Side-chain preferences of a minibinder against uridine diphosphate glucose pyrophosphatase

The target is uridine diphosphate glucose pyrophosphatase isoform X2 from Peromyscus, or possibly one domain of it: MERIEGVTVGLCSRSLYLRPLRLHYRQDGVQKSWDFMKTHDSVTILMFNSSQRSLVLVKQFRPAVYAGEVERLFPGSLAAVDQDQPQKLQPALPGSVGVMVELCAGIVDQPGLSLEEVACKEAWEECGYRLDPADLRQVATYITAACSGLC

The starting design is a minibinder of 73 residues: EKVLMIVKKHGIGEESLNKLVDGIRDFFDDDDDDFDLKLLDISLQQIGNNQYRLTMLFEDKDGDEYKVDATIQ

Computed backbone of the complex, before any changes:
Amino acid sequence: MERIEGVTVGLCSRSLYLRPLRLHYRQDGVQKSWDFMKTHDSVTILMFNSSQRSLVLVKQFRPAVYAGEVERLFPGSLAAVDQDQPQKLQPALPGSVGVMVELCAGIVDQPGLSLEEVACKEAWEECGYRLDPADLRQVATYITAACSGLC
Amino acid sequence: EKVLMIVKKHGIGEESLNKLVDGIRDFFDDDDDDFDLKLLDISLQQIGNNQYRLTMLFEDKDGDEYKVDATIQ
């Protein structure tokens, strides 16, 4: 597990992965707007090793989990962030607070790759498993976007 | 190995979780002859924002039970 040090935080004014958008519309004659976050789709690989009778899992540091725990324990710590410039996130917590043990996963951000190709790429890169795309069975699932309730 | 790909797309509500559970159950129920475990139970429980605990209980040919857990984000 890698050590997590030097944590800083700043406003994200431009992101390759997050697109905040505002939908404007009229409902029953009333002009409304809602903010939402456009993100990438993702694939998760449930890989069961039959001989070991176990799932293949990865340990992964999740910055949002870490920052969320800081905010939960010290309310207002993220609300003080008001600049693009990185600022130390204080108080600092141990990096282990943001480490999760998860199924292998990856975002779909390469338009030239199929979902199966992304899954195989991630299984190799994260877990060292060489999978045949033909051996994957797809189960589609949809999770509500992390959309702000702001008007 | 027995390998299933789960695709997460944005914009769909909680009905996707039920479809996911059913899909995983069908995947393990429709196993080949070389897979010697039977899926007894499966659950998917939300444990945080975009975080879910997958729990599966298997039984081998001798009747011994095996429980496995994983987090899905």

The binder's first strand pairs with the target strand running from Ser42 to Phe48 and also hydrogen-bonds to the backbone of target loop residues Arg137 and Val139. Several binder phenylalanines gather around target Phe48, while the fourth strand lies against target Arg53, Leu55 and Leu103.

All structures and binding changes described here are computational predictions, not observations. Each step mutates the running best, initially the starting design.

1. With Ala70Val and Gln73Lys, the binder's hold on the target is predicted to loosen. In the running best, Ala70 of the fourth strand rests on target Leu103, and the terminal Gln73 hydrogen-bonds to target Arg62. Valine may crowd the leucine, or lysine may repel the arginine, but the variant cannot be placed reliably enough to tell. Neither is kept.

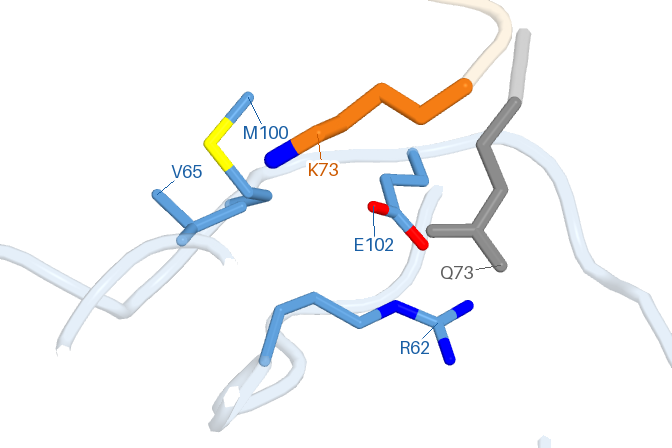
Gln73Lys overlaid on the earlier pose near target Arg62 and Glu102, with the old side chain gray, the new one orange and target residues blue. Each close-up shows one of several predicted models, with close polar atoms joined by dashes; some don't hold up in repeat predictions, and the text doesn't count them.

2. For Ile12Ser, no appreciable effect on affinity is expected. The binder's loop isoleucine only grazes target Ile143, and serine makes no lasting contact, so there seems little to lose. Ile12 stays.

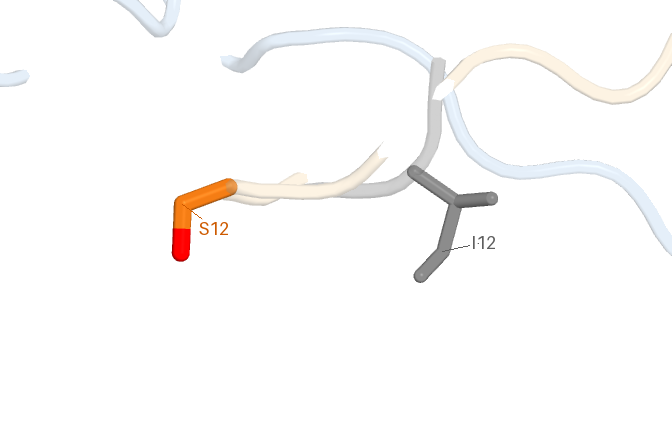
Ile12Ser, with the old binder overlaid on the new pose and no target residue near enough to draw.

3. Binding after Leu4Arg and Lys8Leu is predicted to be much weaker. Both positions pair the first strand with the target backbone, and the Leu4 side chain lies among target Leu46, Arg137 and Val139. A positive charge plausibly suits neither the hydrophobic neighbours nor the arginine, although there is no dependable structure and Lys8Leu may contribute. Both are discarded.

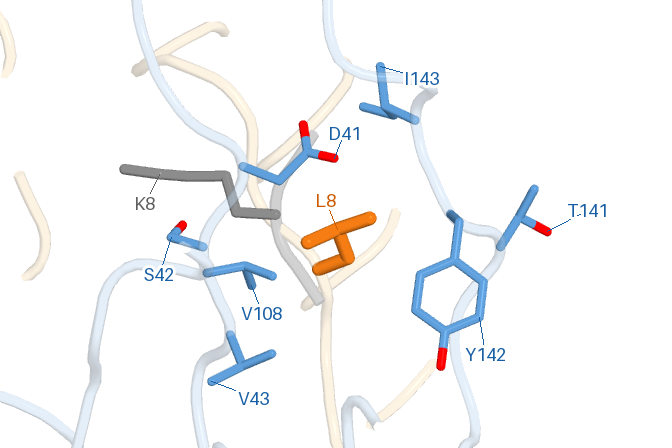
Lys8Leu beside target Asp41, Ser42 and Tyr142.

4. With Met5His, the modelled hold loosens. Met5 reaches from the first strand into a pocket lined by target Val43, Leu115, Glu116, Ala119 and Gln138. The variant's placement is uncertain, but a rigid, polar ring probably fills this space less well than a flexible, nonpolar chain. Met5 is retained.

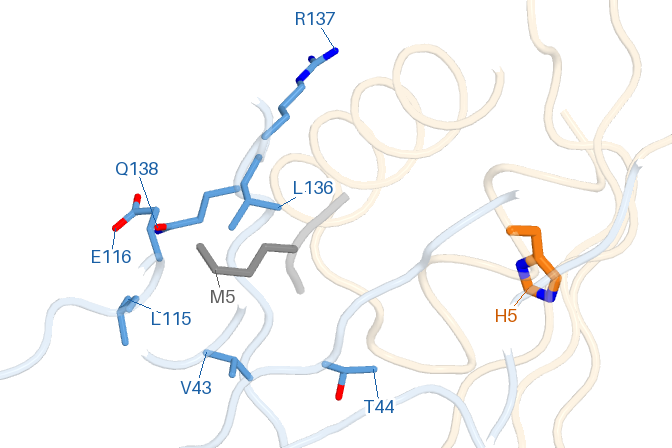
Met5His overlaid on the earlier pose among target Val43, Leu115, Glu116 and Gln138.

5. The computed effect of Ile6Val and Phe28Tyr on affinity is detrimental. Ile6, in the first strand, contacts target Thr44 and Leu46, while the helical Phe28 contacts target Leu46 and Phe48. Removing a methyl group or adding a hydroxyl could disturb this largely hydrophobic cluster, though the new contacts are unresolved. Neither is kept.

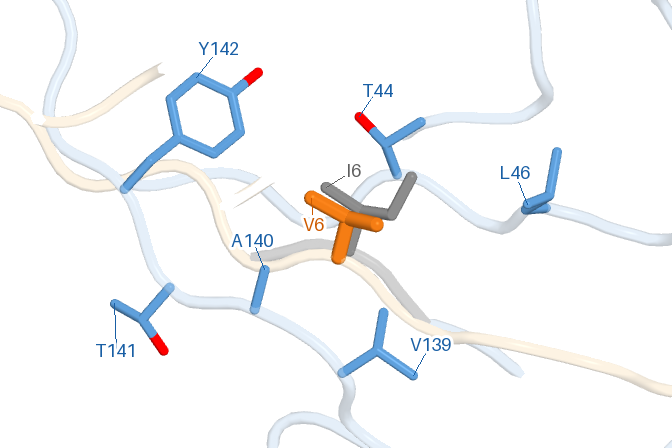
Ile6Val near target Thr44, Leu46 and Tyr142.

6. Binding after Glu1Met and Leu37Val is predicted to be stronger. At the binder's N-terminus, glutamate touches only target Tyr129, whereas methionine also reaches Met47 and Asn49, presumably burying more nonpolar surface. Binder loop residue 37 shifts from target Phe48 and Arg53 to Ser50, and binder Tyr66 gains contact with Phe48. This step cannot apportion the benefit, and both mutations enter the running best.

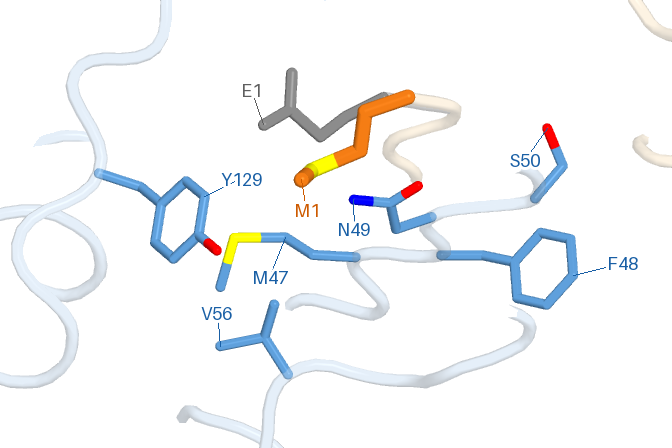
Glu1Met near target Met47, Asn49 and Tyr129.

7. With Tyr66Trp, the hold is expected to loosen. Tyrosine on the fourth strand touches target Phe48 and Arg53, but tryptophan keeps only Arg53. Despite some gains elsewhere, binder Val37 also leaves target Ser50, suggesting that the larger ring unsettles the local packing. Tyr66 stays.

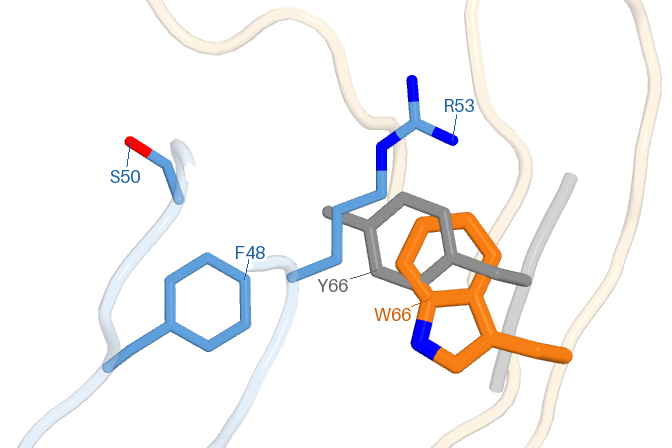
Tyr66Trp beside target Phe48, Ser50 and Arg53.

8. The predicted effect of Val3Phe on affinity is beneficial. This first-strand position keeps its contacts with target Met47 and Leu131, loses that with Leu136 and gains a backbone hydrogen bond to Arg137. The larger side chain may fill the hydrophobic patch better and settle the strand against the target loop. Phe3 is carried forward.

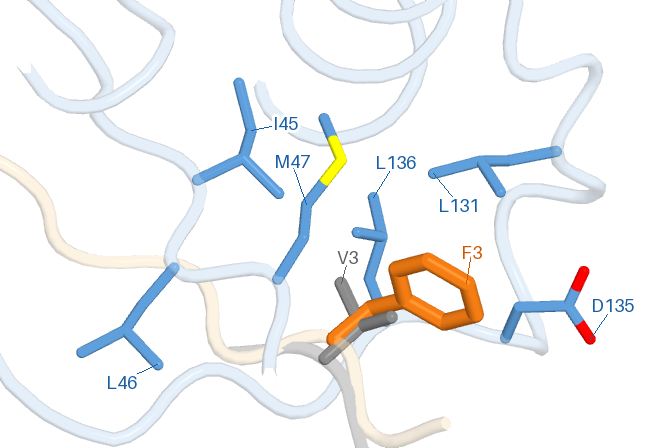
Val3Phe among target Met47, Leu131 and Leu136.

9. Binding after Ser16Val and Phe27Trp is computed to be much weaker. In the running best, loop residue Ser16 hydrogen-bonds to the backbone of target Ile143 through both its backbone and its hydroxyl. Valine makes neither bond and leans on target Tyr142 instead. In the binder helix, Trp27 keeps target Arg137 but exchanges Val139 for Leu46. Either change could be costly, and both are dropped.

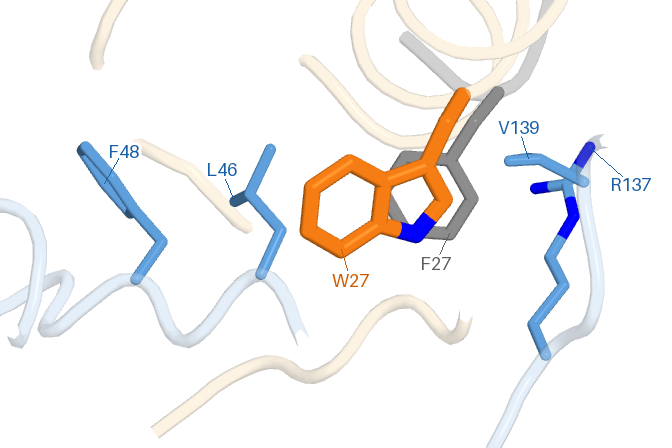
Phe27Trp near target Leu46, Arg137 and Val139.

10. With Met1Ser and Glu14Ser, the predicted hold loosens sharply. Met1 now covers target Met47, Phe48, Asn49 and Tyr129, a surface that serine only skims at one edge. Loop residue Glu14 has just a glancing contact with target Ile143 to lose, but the Ser16 hydrogen bonds to that residue also disappear. The damage may arise at either site, and neither mutation is kept.

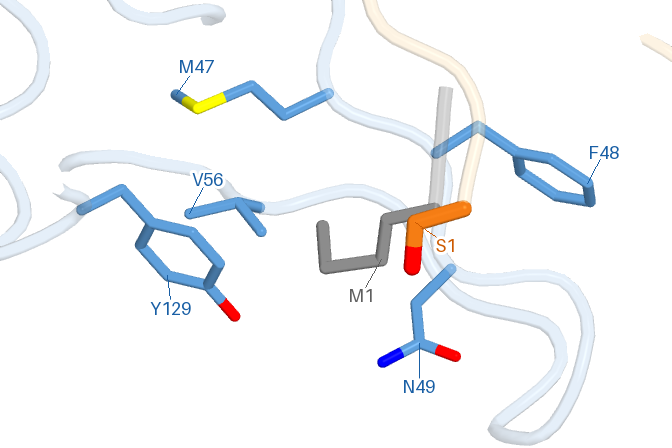
Met1Ser near target Met47, Phe48, Asn49 and Tyr129.

11. The expected effect of Phe27Arg on affinity is severely detrimental. The helical phenylalanine lies against target Arg137 and Val139. No trustworthy arrangement emerges for the variant, but arginine would replace an aromatic surface with a positive charge next to another. Phe27 remains.

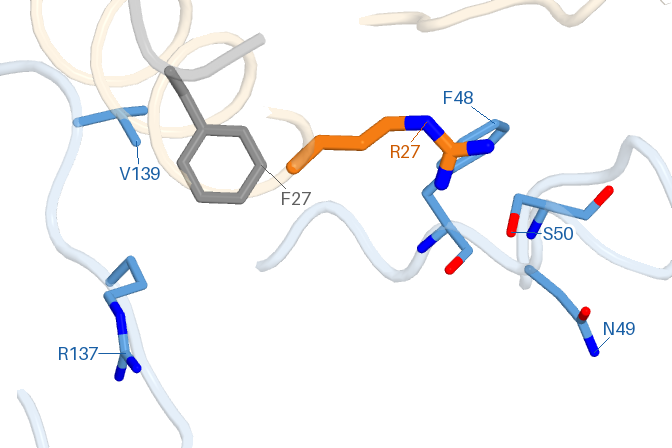
Phe27Arg overlaid on the earlier pose near target Phe48, Arg137 and Val139.

12. Binding after Val7Pro and Asp69Glu is modelled as much weaker. Val7, in the first strand, makes backbone hydrogen bonds with target Ala140 and Tyr142. Proline, which has no amide hydrogen, keeps only the latter, and binder Ser16 loses its bonds to target Ile143. Fourth-strand residue 69 hardly meets the target in either form, so proline is the likelier cause, though it is not tested alone. Both are rejected.

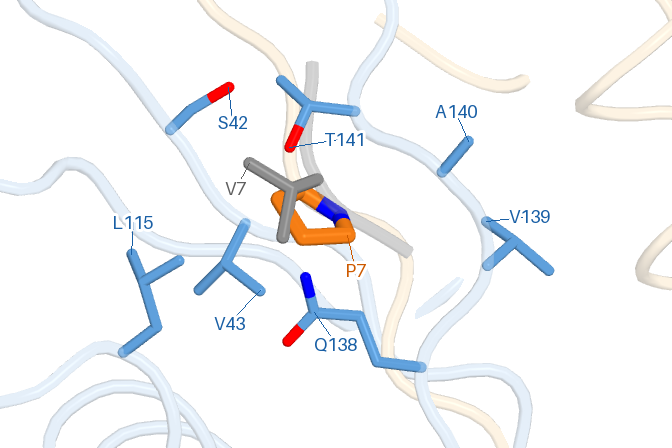
Val7Pro beside target Leu115, Gln138, Ala140 and Thr141.

13. With Met1Ser and Met5Tyr, the computed hold loosens greatly. Ser1 retains none of methionine's packing. Tyr5 gains hydrogen bonds to target Glu116 and Gln138 but leaves Leu115 and Ala119, while binder Lys9 and Ser16 lose target Ile143. The new polar bonds apparently cannot offset these combined losses, and both methionines stay.

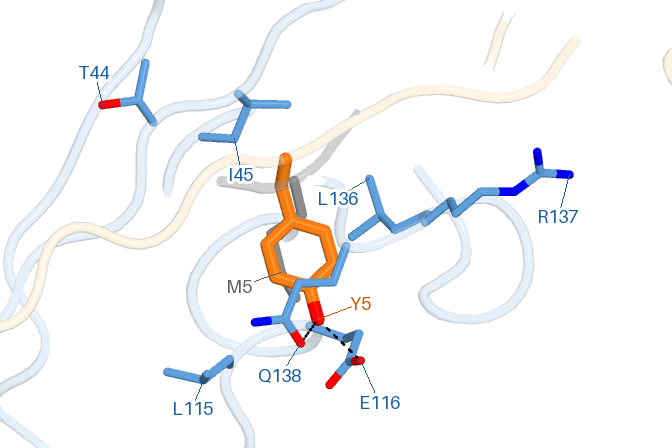
Met5Tyr among target Ile45, Leu115, Glu116 and Gln138.

14. The predicted effect of Lys2Arg and Ser16Thr on affinity is strongly detrimental. Arg2 preserves the first strand's backbone bond to target Phe48, but Thr16 loses target Ile143 despite having a hydroxyl. Binder Phe3 and Met5 also lose their backbone bonds to target Arg137. Together with Ser16Val, this suggests that position 16 tolerates branching poorly, although neither substitution is isolated. The pair is discarded.

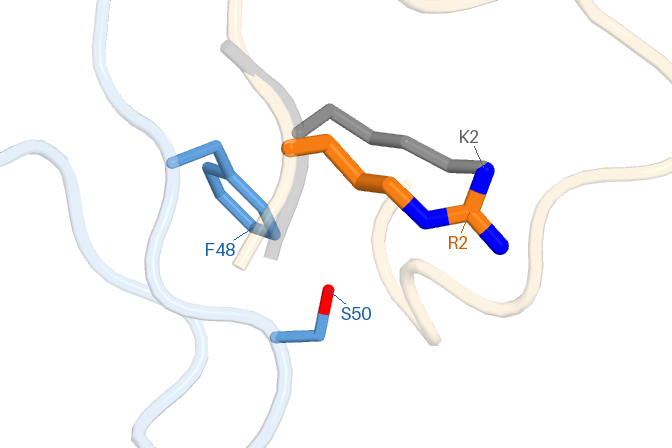
Lys2Arg beside target Phe48 and Ser50.

15. Binding after Val37Leu is expected to be much weaker. Restoring leucine to this loop keeps target Phe48 but trades Ser50 for Arg53. Farther away, backbone bonds from binder Phe3 to target Arg137 and from binder Ser16 to target Ile143 vanish, as though the longer side chain shifts the whole binder. Val37 stays, and this single reversal shows that it matters in the running best.

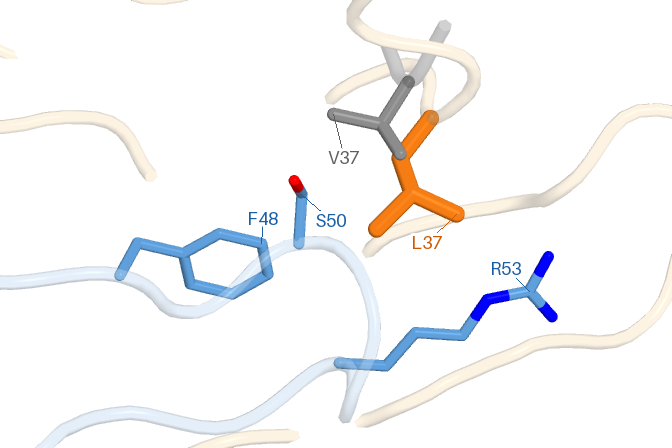
Val37Leu near target Phe48, Ser50 and Arg53.

16. With Lys8Gly and Gly13Leu, the modelled hold loosens greatly. Lys8 pairs with target Ser42 and lies against Tyr142 and Thr144, whereas loop residue Gly13 just brushes target Ile143. Glycine could destabilize the first strand, and leucine could restrict the loop, but no reliable complex is available to check either idea. Neither is kept.

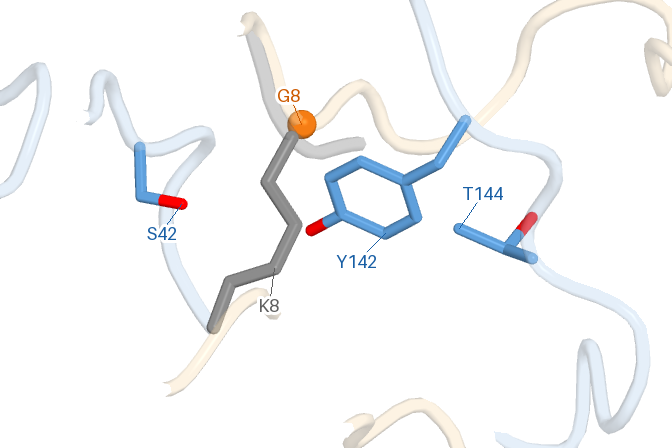
Lys8Gly beside target Ser42, Tyr142 and Thr144.

17. The computed effect of Gly23Tyr and Phe58Glu on affinity is severely detrimental. Helical Gly23 scarcely reaches target Val139, and third-strand Phe58 rests on target Phe48. How the variant would sit is unclear, but glutamate would put a charge into an aromatic cluster, and tyrosine may lack room. Both are dropped.

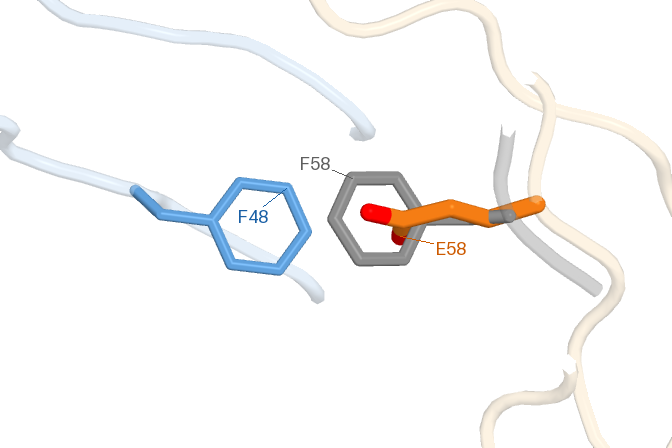
Phe58Glu overlaid on the earlier pose beside target Phe48.

18. Binding after Lys19Glu and Gln73Met is predicted to be stronger. Gln73 by now only grazes target Arg62 and Glu102, whereas methionine settles against both and against Met100, plausibly through their nonpolar portions. Helical residue 19 remains at the margin near target Ala140 and Thr141, although its charge reversal could act at a distance. Both mutations are carried forward, with their shares of the gain unresolved.

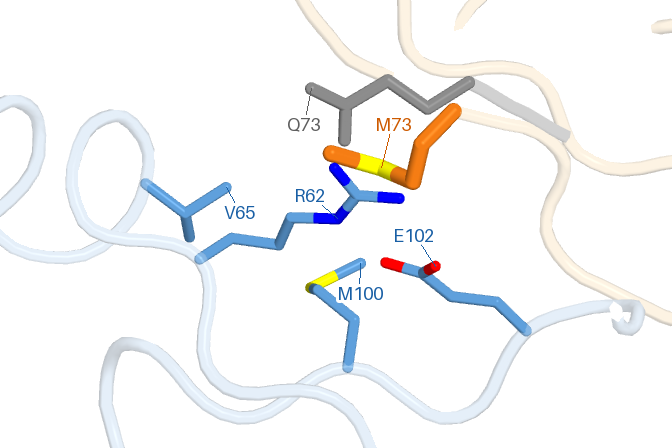
Gln73Met near target Arg62, Met100 and Glu102.

The best design overall carries Glu1Met, Val3Phe, Lys19Glu, Leu37Val and Gln73Met, and has a confidently modelled interface with far stronger predicted binding than the start: MKFLMIVKKHGIGEESLNELVDGIRDFFDDDDDDFDVKLLDISLQQIGNNQYRLTMLFEDKDGDEYKVDATIM

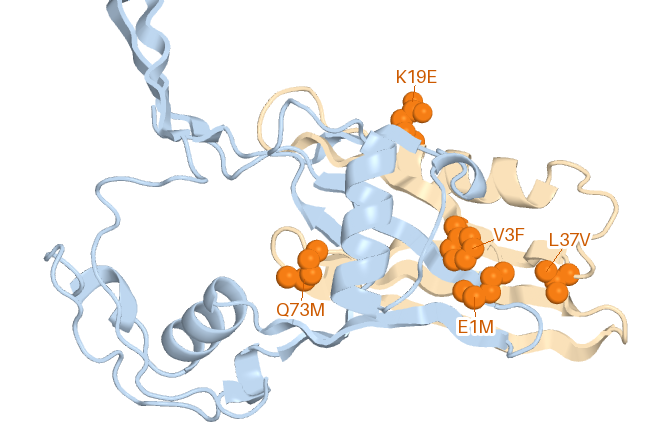
The final complex, with the target pale blue, the binder pale orange and side chains that differ from the start as orange spheres.

The predictions favor a binder whose first strand hydrogen-bonds on both sides, to target Ser42 through Phe48 and to target Arg137 through Thr144. Along this strand and just before it, they favor hydrophobic side chains: methionine at 1, phenylalanine at 3, leucine at 4 and flexible methionine at 5. Around target Phe48, they favor compact Val37 together with Phe28, Phe58 and Tyr66. Binder Phe27 covers target Arg137 and Val139, small Ser16 bonds to the backbone of target Ile143, and Met73, introduced only alongside Glu19, extends the packing to target Met100.

On the evidence of single mutations, the predictions argue against histidine at binder position 5, arginine at 27, and extra bulk at 37 or 66. Less certainly, paired mutations argue against proline or glycine in the first strand, charge at 4 or 58, serine at 1 and branching at 16.